# Side-chain replacements in a minibinder against 4-hydroxybenzoyl-CoA thioesterase

The target is 4-hydroxybenzoyl-CoA thioesterase from Bacillaceae.

Target sequence: MNKIDYQFKVNFGDTDAAGIVFYPNYYRWMDQATHHFFTTLGFPTSTLIRDEKVGTPIIESKCNFKFPLFFDDEVTIESTMTEMKEKVFTIEHVFLKDGNKIAGGYEVRAWCDISGERPKAIAIPNEVRDAVEKMKLIAQS

Starting binder: MSELEKILEKYGVDVDELAQMPDTDEQLFLILDTAFPDPEPGDKFEVQLIRKDKNGNVLETFIVEISLRYDEDGDLEMRMRRRDLDPFGLN

Modelled complex:
């Protein structure tokens, strides 16, 4: 299994006056979960940006909302790399509260050289592909 | 002027400055923050962003699209995407 968990607690500033989470925050949390995914794989986003001039900009992001989140809720996002094309990858995210799915979605992102005036998609390095595959093998054992 | 552009302008977001942001993810999140505080199913919103060089020449034009619907289970679904001919030079 190739999932990686990211845990967070809903802060007061994440919620509206009724104490319900403001929907755009789910997208920022998926973004954070993706950064955590790559950090866990051994490719921290800060190192990619600073040292490699690589970013992974979002092409598309989608979320389906089943149950609301509230201030002080403790949430786990389970993230899975579901597709790796030559230059584009897809990560699925499942939001869990007390073991129950409350929301879920995905991000489609490009692997990009960001050294120029605008990002340009480049091939995903083999070492990244190998790390994802190794993670799958370890989880199966 | 699109409905999303009107909303952004109302909240003090300069669309021209937004288009020049180097961090394209933060660009998307800012659009989402200002445009969808109370989403309604069936809504589809677009904003056209034009990136220019120092001389005013157009480097790229792209559309950020946000759409809402009820999925097959009756849950709210919100999708955000860059609708370009060739996003990030993929083709």
């Amino acid at each position: 299994m190739n999932k990686i968990d990211y845990q967070f607690k809903v802060n007061f500033g994440d919620t509206d006056a009724a104490g319900i989470v403001f929907y755009p925050n789910y997208y920022r949390w998926m973004d954070q979960a993706t950064h955590h995914f790559f950090t866990t794989l051994g490719f921290p986003t800060s190192t990619l940006i600073r040292d490699e001039k690589v970013g992974t900009p979002i092409i598309e992001s989608k979320c389906n909302f089943k149950f609301p989140l509230f201030f002080d809720d403790e949430v786990t996002i389970e993230s899975t790399m579901t597709e790796m094309k030559e230059k584009v990858f897809t990560i699925e995210h499942v939001f869990l509260k007390d073991g129950n799915k409350i929301a879920g979605g995905y991000e489609v992102r490009a692997w990009c050289d960001i050294s120029g005036e605008r990002p340009k998609a480049i091939a995903i390095p083999n070492e990244v592909r190998d790390a994802v595959e190794k993670m799958k093998l370890i989880a199966q054992s | 002027m699109s409905e999303l552009e009107k909303i952004l302008e109302k909240y003090g977001v300069d669309v021209d400055e937004l288009a020049q942001m180097p961090d394209t993810d933060e660009q998307l999140f800012l659009i989402l923050d200002t445009a969808f505080p109370d989403p309604e199913p069936g809504d589809k919103f677009e904003v056209q962003l034009i990136r220019k060089d120092k001389n005013g020449n157009v480097l790229e034009t792209f559309i950020v699209e946000i759409s809402l619907r009820y999925d097959e289970d009756g849950d709210l679904e919100m999708r955000m995407r860059r609708r370009d001919l060739d996003p990030f030079g993929l083709n």

All structures and binding effects here are model predictions, and experiments might show otherwise.

## Strand 2, helix 3 and the C-terminal region

Against the target, the binder's Glu60→Ala mutant is predicted to perform better than the starting baseline. Glu60, on strand 2, lies against the target's Arg118 and forms a salt bridge with it, whereas alanine only grazes it. The contacts do not explain the gain. Ala60 joins the baseline.

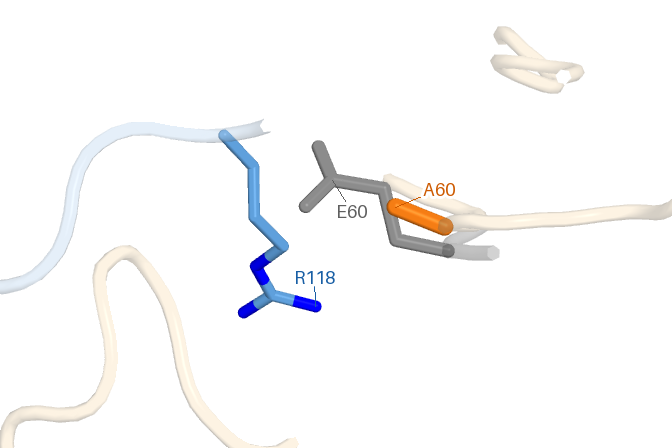
Glu60→Ala beside target Arg118, with the old side chain gray, the new one orange and target residues blue. In every panel, a dashed line is a polar contact in that particular model; only those that persist from model to model count as bonds in the text.

In helix 3, Asp25→Thr decreases the binder's predicted affinity. Aspartate, though close to the target's like-charged Asp31, pairs with target Arg109, rests on target Ile58 and hydrogen-bonds to its backbone. Neutral threonine merely brushes Asp31 and Ile58, so the lost interactions may matter in this background. Asp25 stays.

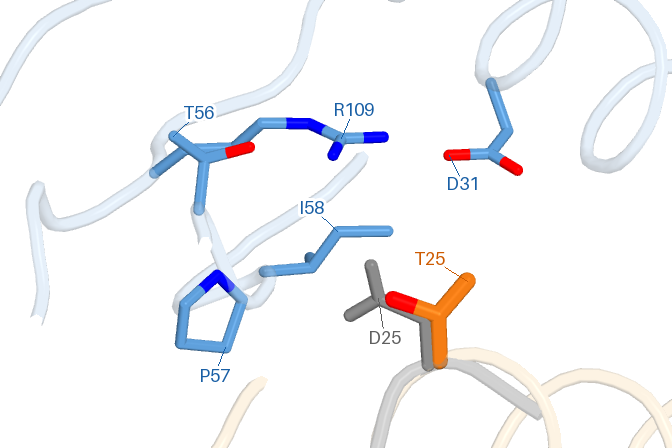
Asp25→Thr with target Asp31, Thr56, Pro57, Ile58 and Arg109.

Carrying Gly89→Pro, the binder is expected to bind no differently from the baseline. This C-terminal loop position meets the target only lightly with either residue. Its binder neighbors lose contacts, including the backbone hydrogen bond from Phe88 to target Ala121, at no apparent cost. Proline is not kept.

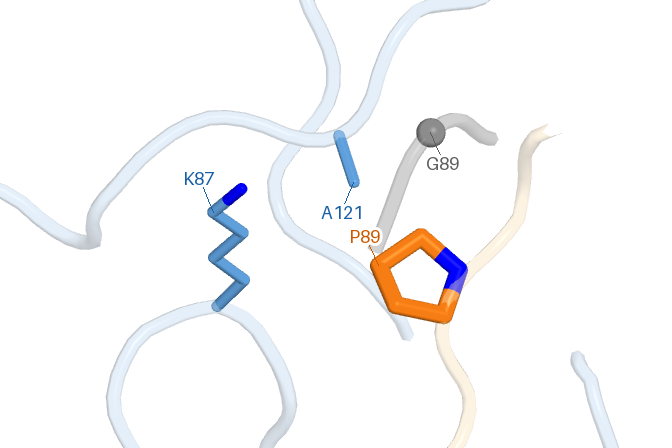
Gly89→Pro with target Lys87 and Ala121, the old binder laid onto the new pose.

With Met80→Ile and Gly89→Ser in place, modelled binding is stronger than for the baseline. Position 80, on strand 3, keeps its backbone hydrogen bond to target Ser61, while Ser89 has no lasting partner. Elsewhere, binder Asp86 gains a salt bridge to target Arg118, and binder Leu90 meets target Ile59. Isoleucine's β-branching may suit the strand, but neither replacement can be credited alone. Both are carried forward.

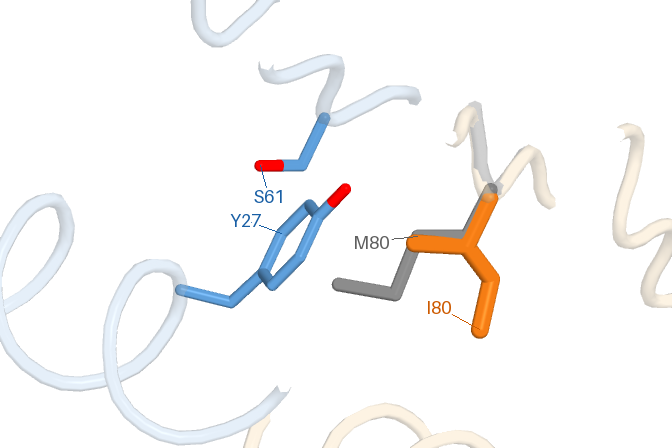
Met80→Ile with target Tyr27 and Ser61.

For the reversal Ala60→Glu, the computed call on binding is neutral. Alanine now has no stable contact, and glutamate restores the salt bridge to target Arg118. Binder Asp86 loses its own bridge to that arginine, so one pairing may simply replace another. Ala60 stays.

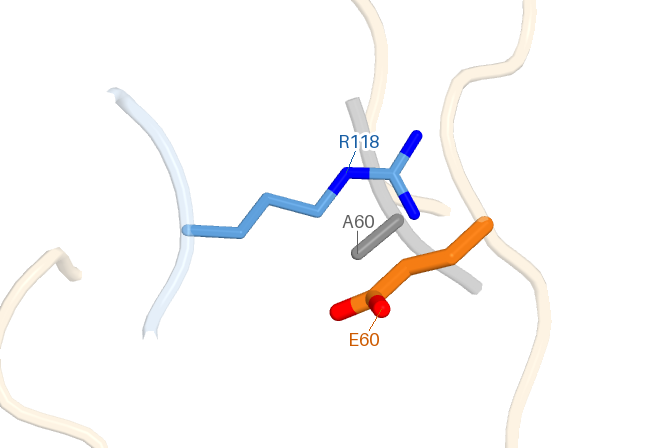
Ala60→Glu beside target Arg118.

## Helix 3 and its surroundings

I read Asp25→Met with Asp33→Leu as a large predicted loss for binding. The aspartates form salt bridges with the target's Arg109 and Arg28, respectively, and neither hydrophobic replacement holds a contact. The binder shifts, and its Leu28 and Phe29 lose packing. The acids plausibly position the helix, though their effects are not separated here. The baseline stands.

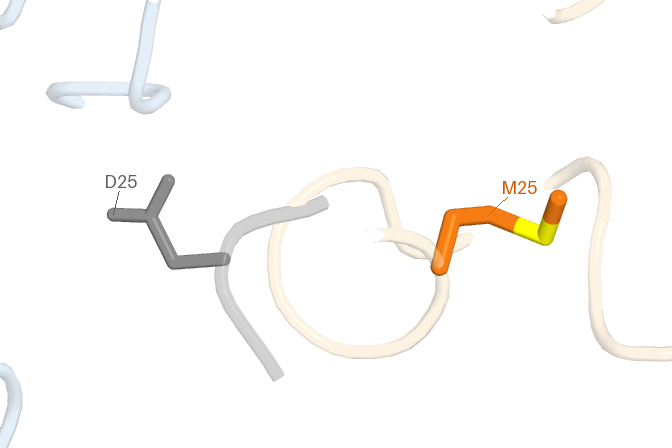
Asp25→Met, the old binder laid onto the new pose, with no target residue close enough to draw.

The Pro39→Met mutant is predicted to outperform the baseline against the target. Neither residue at this loop position keeps a target contact, but binder Met78 now settles against the target's Tyr23 and Pro24, while binder Leu90 leaves target Ile59. Releasing proline's backbone constraint may help indirectly. Met39 joins the baseline.

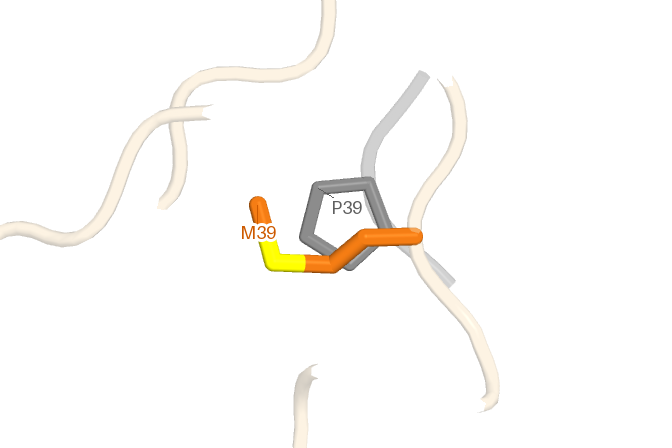
Pro39→Met, with no target residue close enough to draw.

On this baseline, Asp25→Thr leaves predicted affinity essentially unaltered. Threonine again gives up the salt bridge to target Arg109 and the hydrogen bond to target Ile58, and binder Phe29 also parts from Ile58. The contacts do not show why the earlier penalty disappears. Asp25 is retained.

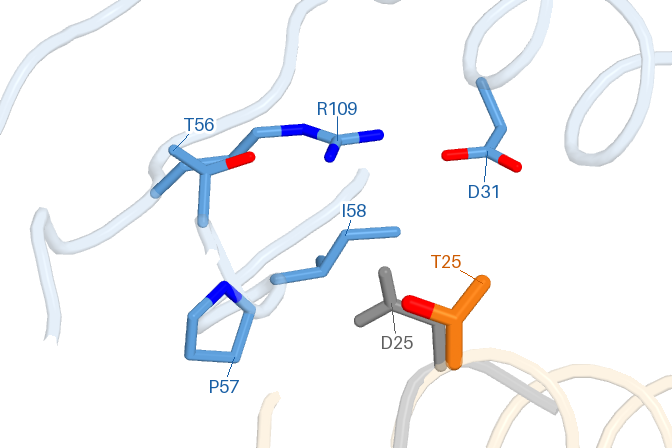
Asp25→Thr among target Asp31, Thr56, Pro57, Ile58 and Arg109.

Carrying Leu76→Ile on strand 3, the binder is expected to match the baseline. Isoleucine keeps leucine's contact with target Tyr23 and its backbone hydrogen bond to target Phe65, and adds packing against Phe65. Either aliphatic side chain appears to suit these aromatic neighbors. Leu76 stays.

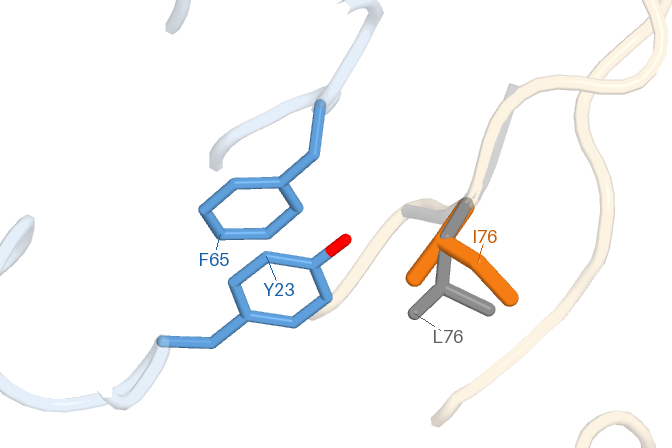
Leu76→Ile with target Tyr23 and Phe65.

With Leu30→Asp and Asn91→Ile in place, predicted binding is far weaker than for the baseline. Leu30 only skims target Arg28, whereas Asp30 forms a salt bridge with it. At the C-terminus, previously unengaged, Ile91 brushes the target's Glu86 and Lys87. Aspartate may destabilize the helix, and binder Arg79 now approaches the like-charged target Lys62, but the cause is unresolved. Neither replacement is kept.

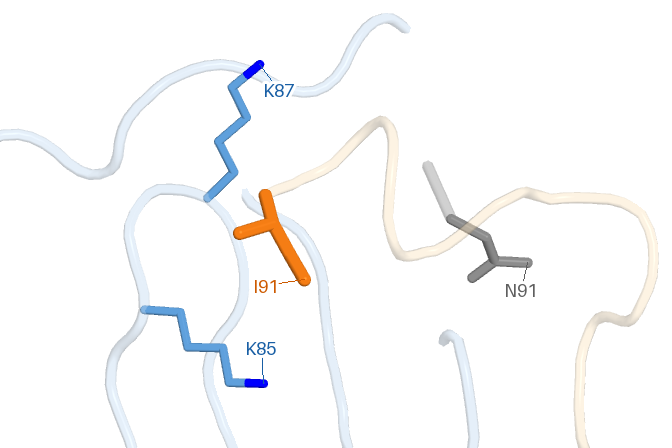
Asn91→Ile with target Lys85 and Lys87, the old binder laid onto the new pose.

For Asp25→Tyr with Phe29→His, the computed call on binding is unfavorable. Tyrosine lies against the target's Asp31 and Ile58 without aspartate's salt bridge or hydrogen bond. Phe29 spans the target's Tyr27, Arg28, Asp31 and Ile58, while the smaller, more polar histidine reaches only Tyr27 and Arg28. Either loss could contribute, and the baseline stands.

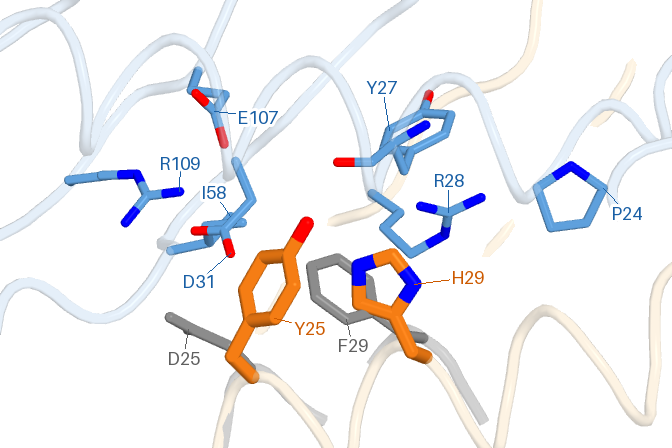
Asp25→Tyr and Phe29→His with target Pro24, Tyr27, Arg28, Asp31, Ile58, Glu107 and Arg109.

## Along strands 2 and 3

I read Asp75→Phe as a non-event for predicted binding. On strand 3, aspartate sits against the target's Phe65 and Lys66 and pairs with the lysine's charge. Phenylalanine keeps only the packing with Lys66, which suggests this salt bridge is dispensable. Asp75 stays.

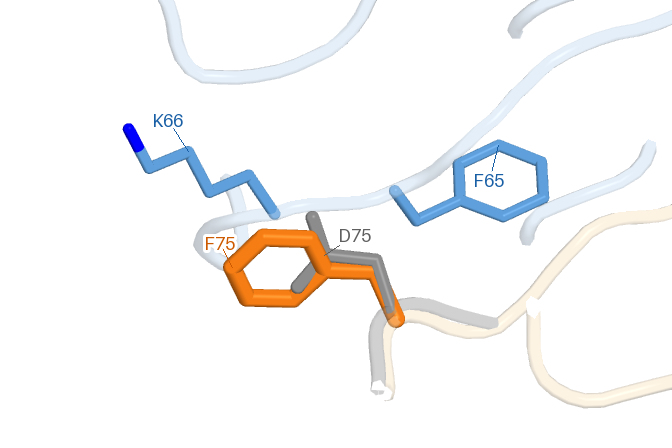
Asp75→Phe with target Phe65 and Lys66.

Against the target, the Leu59→Val mutant is predicted to perform on a par with the baseline. Leu59, on strand 2, leans on target Glu117 and hydrogen-bonds through its backbone to target Arg118. The shorter valine hardly reaches either, though binder Ala60 closes in on Arg118 and may compensate. Leu59 stays.

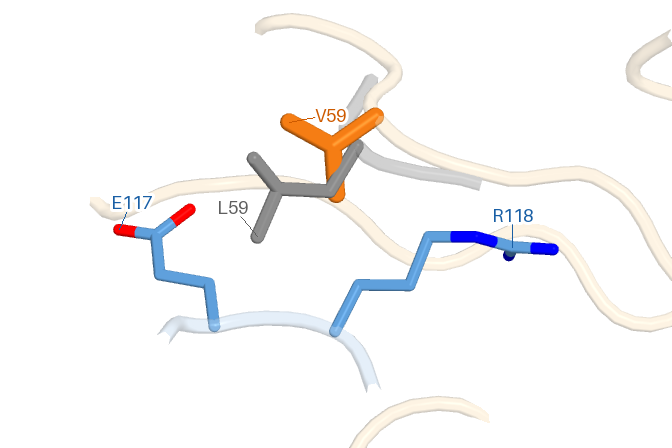
Leu59→Val with target Glu117 and Arg118.

Next door, Ala60→Ile does not appreciably alter modelled affinity. Where alanine grazes target Arg118, isoleucine fits against it and target Pro119, and binder Phe88 gains packing too. Extra contact with this target loop seems to buy little, and Ala60 remains.

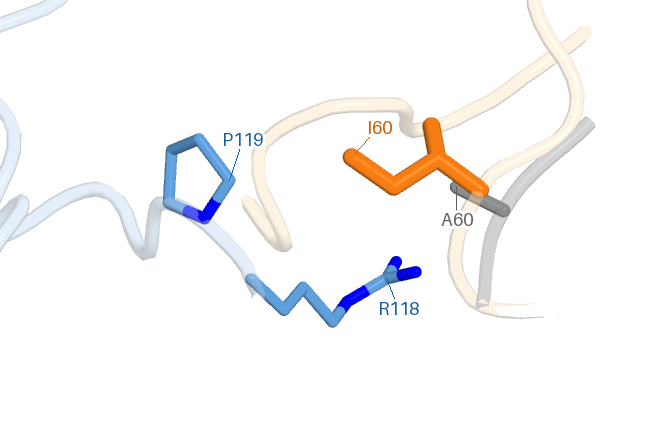
Ala60→Ile with target Arg118 and Pro119.

Carrying Arg82→Trp, the binder is expected to bind much like the baseline. Tryptophan preserves the strand 3 backbone hydrogen bond to target Ile59, adds packing there and hydrogen-bonds to the backbone of target Ile58. Backbone pairing may matter more here than the side chain. Arg82 stays.

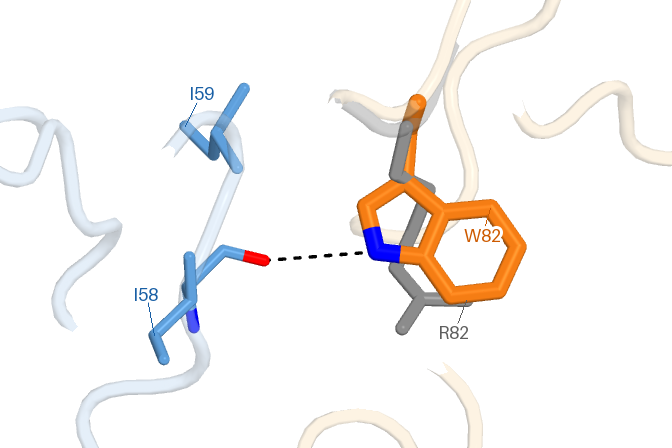
Arg82→Trp with target Ile58 and Ile59.

## The target's aromatic residues and Ile58

With Pro37→Asp in place, computed binding is about the same as for the baseline. Proline, at the end of helix 3, rests against target Phe22, which aspartate scarcely reaches. That contact appears to contribute little, and the baseline is unchanged.

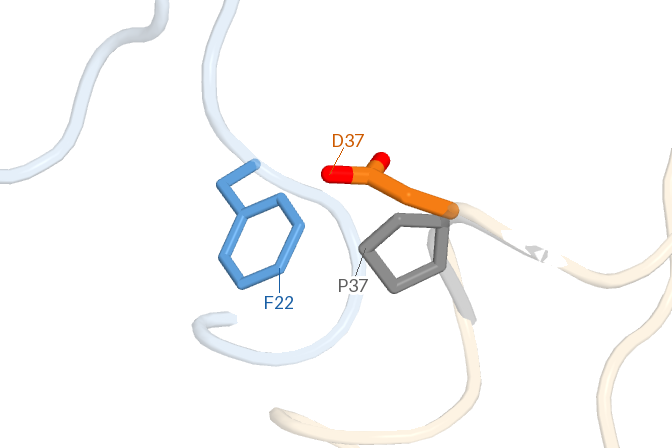
Pro37→Asp beside target Phe22.

For Leu76→Asp, the predicted effect on binding is strongly unfavorable. Leucine nestles against target Tyr23 and pairs its backbone with target Phe65. The mutant cannot be placed reliably on the target, so its contacts are unknown. Burying a charge beside aromatic rings is a likely cost, consistent with the tolerance of isoleucine. Leu76 stays.

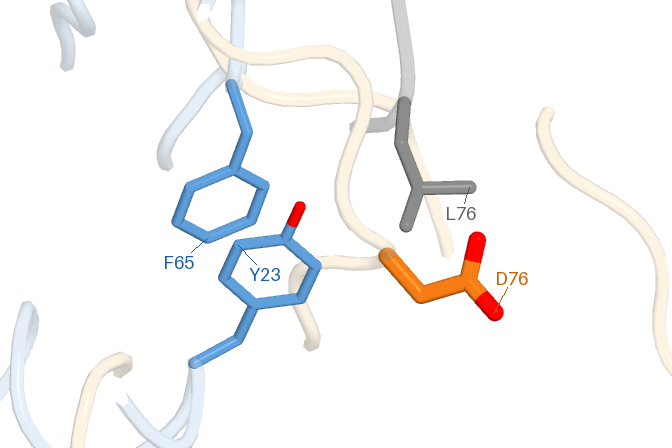
Leu76→Asp with target Tyr23 and Phe65, the mutant laid onto the earlier design's pose.

I read Asp25→Trp with Leu28→Trp as a large loss for modelled binding. Trp25 spreads over the target's Tyr27, Arg28, Asp31 and Ile58 but lacks aspartate's polar bonds. Trp28 keeps leucine's contact with target Ile58 and extends to Ile59. Binder Phe29 and Met78 lose some of their earlier packing, so the bulky rings together may crowd the helix face. Neither is kept.

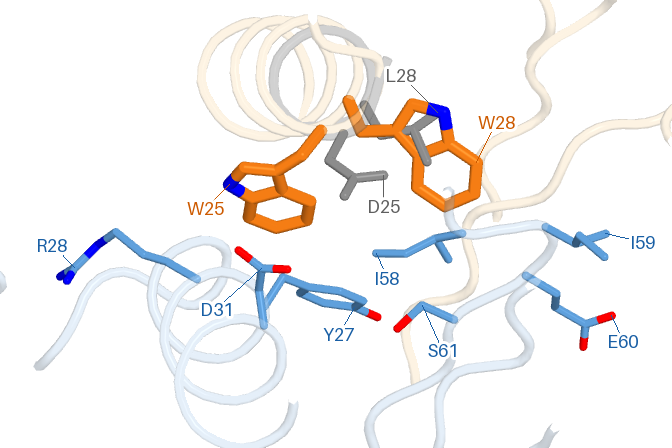
Asp25→Trp and Leu28→Trp with target Tyr27, Arg28, Asp31, Ile58, Ile59, Glu60 and Ser61.

## The whole interface

The best design carries Pro39→Met, Glu60→Ala, Met80→Ile and Gly89→Ser. It is predicted to bind far better than the start, with a confidently modelled interface.

Final binder: MSELEKILEKYGVDVDELAQMPDTDEQLFLILDTAFPDMEPGDKFEVQLIRKDKNGNVLATFIVEISLRYDEDGDLEMRIRRRDLDPFSLN

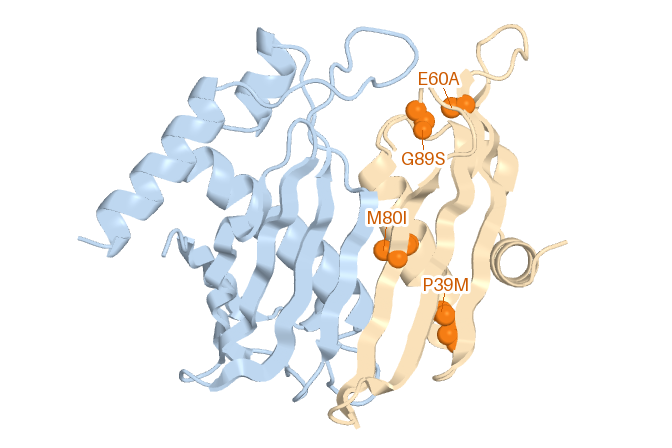
The final complex, target pale blue and binder pale orange, with side chains that differ from the start as orange spheres.

The predictions favor a binder strand whose positions 76, 78, 80 and 82 pair backbone to backbone with the target's Phe65, Cys63, Ser61 and Ile59. Position 76 suits leucine or isoleucine, and binder Met78 covers the target's Tyr23, Pro24 and Tyr27. Binder Glu77 and Arg79 complement the charges of target Lys62 and Glu60, though neither is varied here.

On helix 3, the favored design sets hydrophobic Leu28, Phe29 and Leu32 against the target surface formed by Ile58, Tyr27 and Pro24. Binder Asp25 and Asp33 face target Arg109 and Arg28, with threonine at 25 tolerated in only one of the backgrounds tried. The predictions also favor methionine over proline at binder position 39, and Ile80 together with Ser89. Alanine at 60 helps in the starting design, but that position later tolerates change, as do 37, 59, 75 and 82.

The predictions argue against aspartate at binder position 76, making both helix aspartates hydrophobic, and the pairs Trp25 with Trp28, Tyr25 with His29, and Asp30 with Ile91. An added salt bridge or extra packing does not by itself signal stronger predicted binding.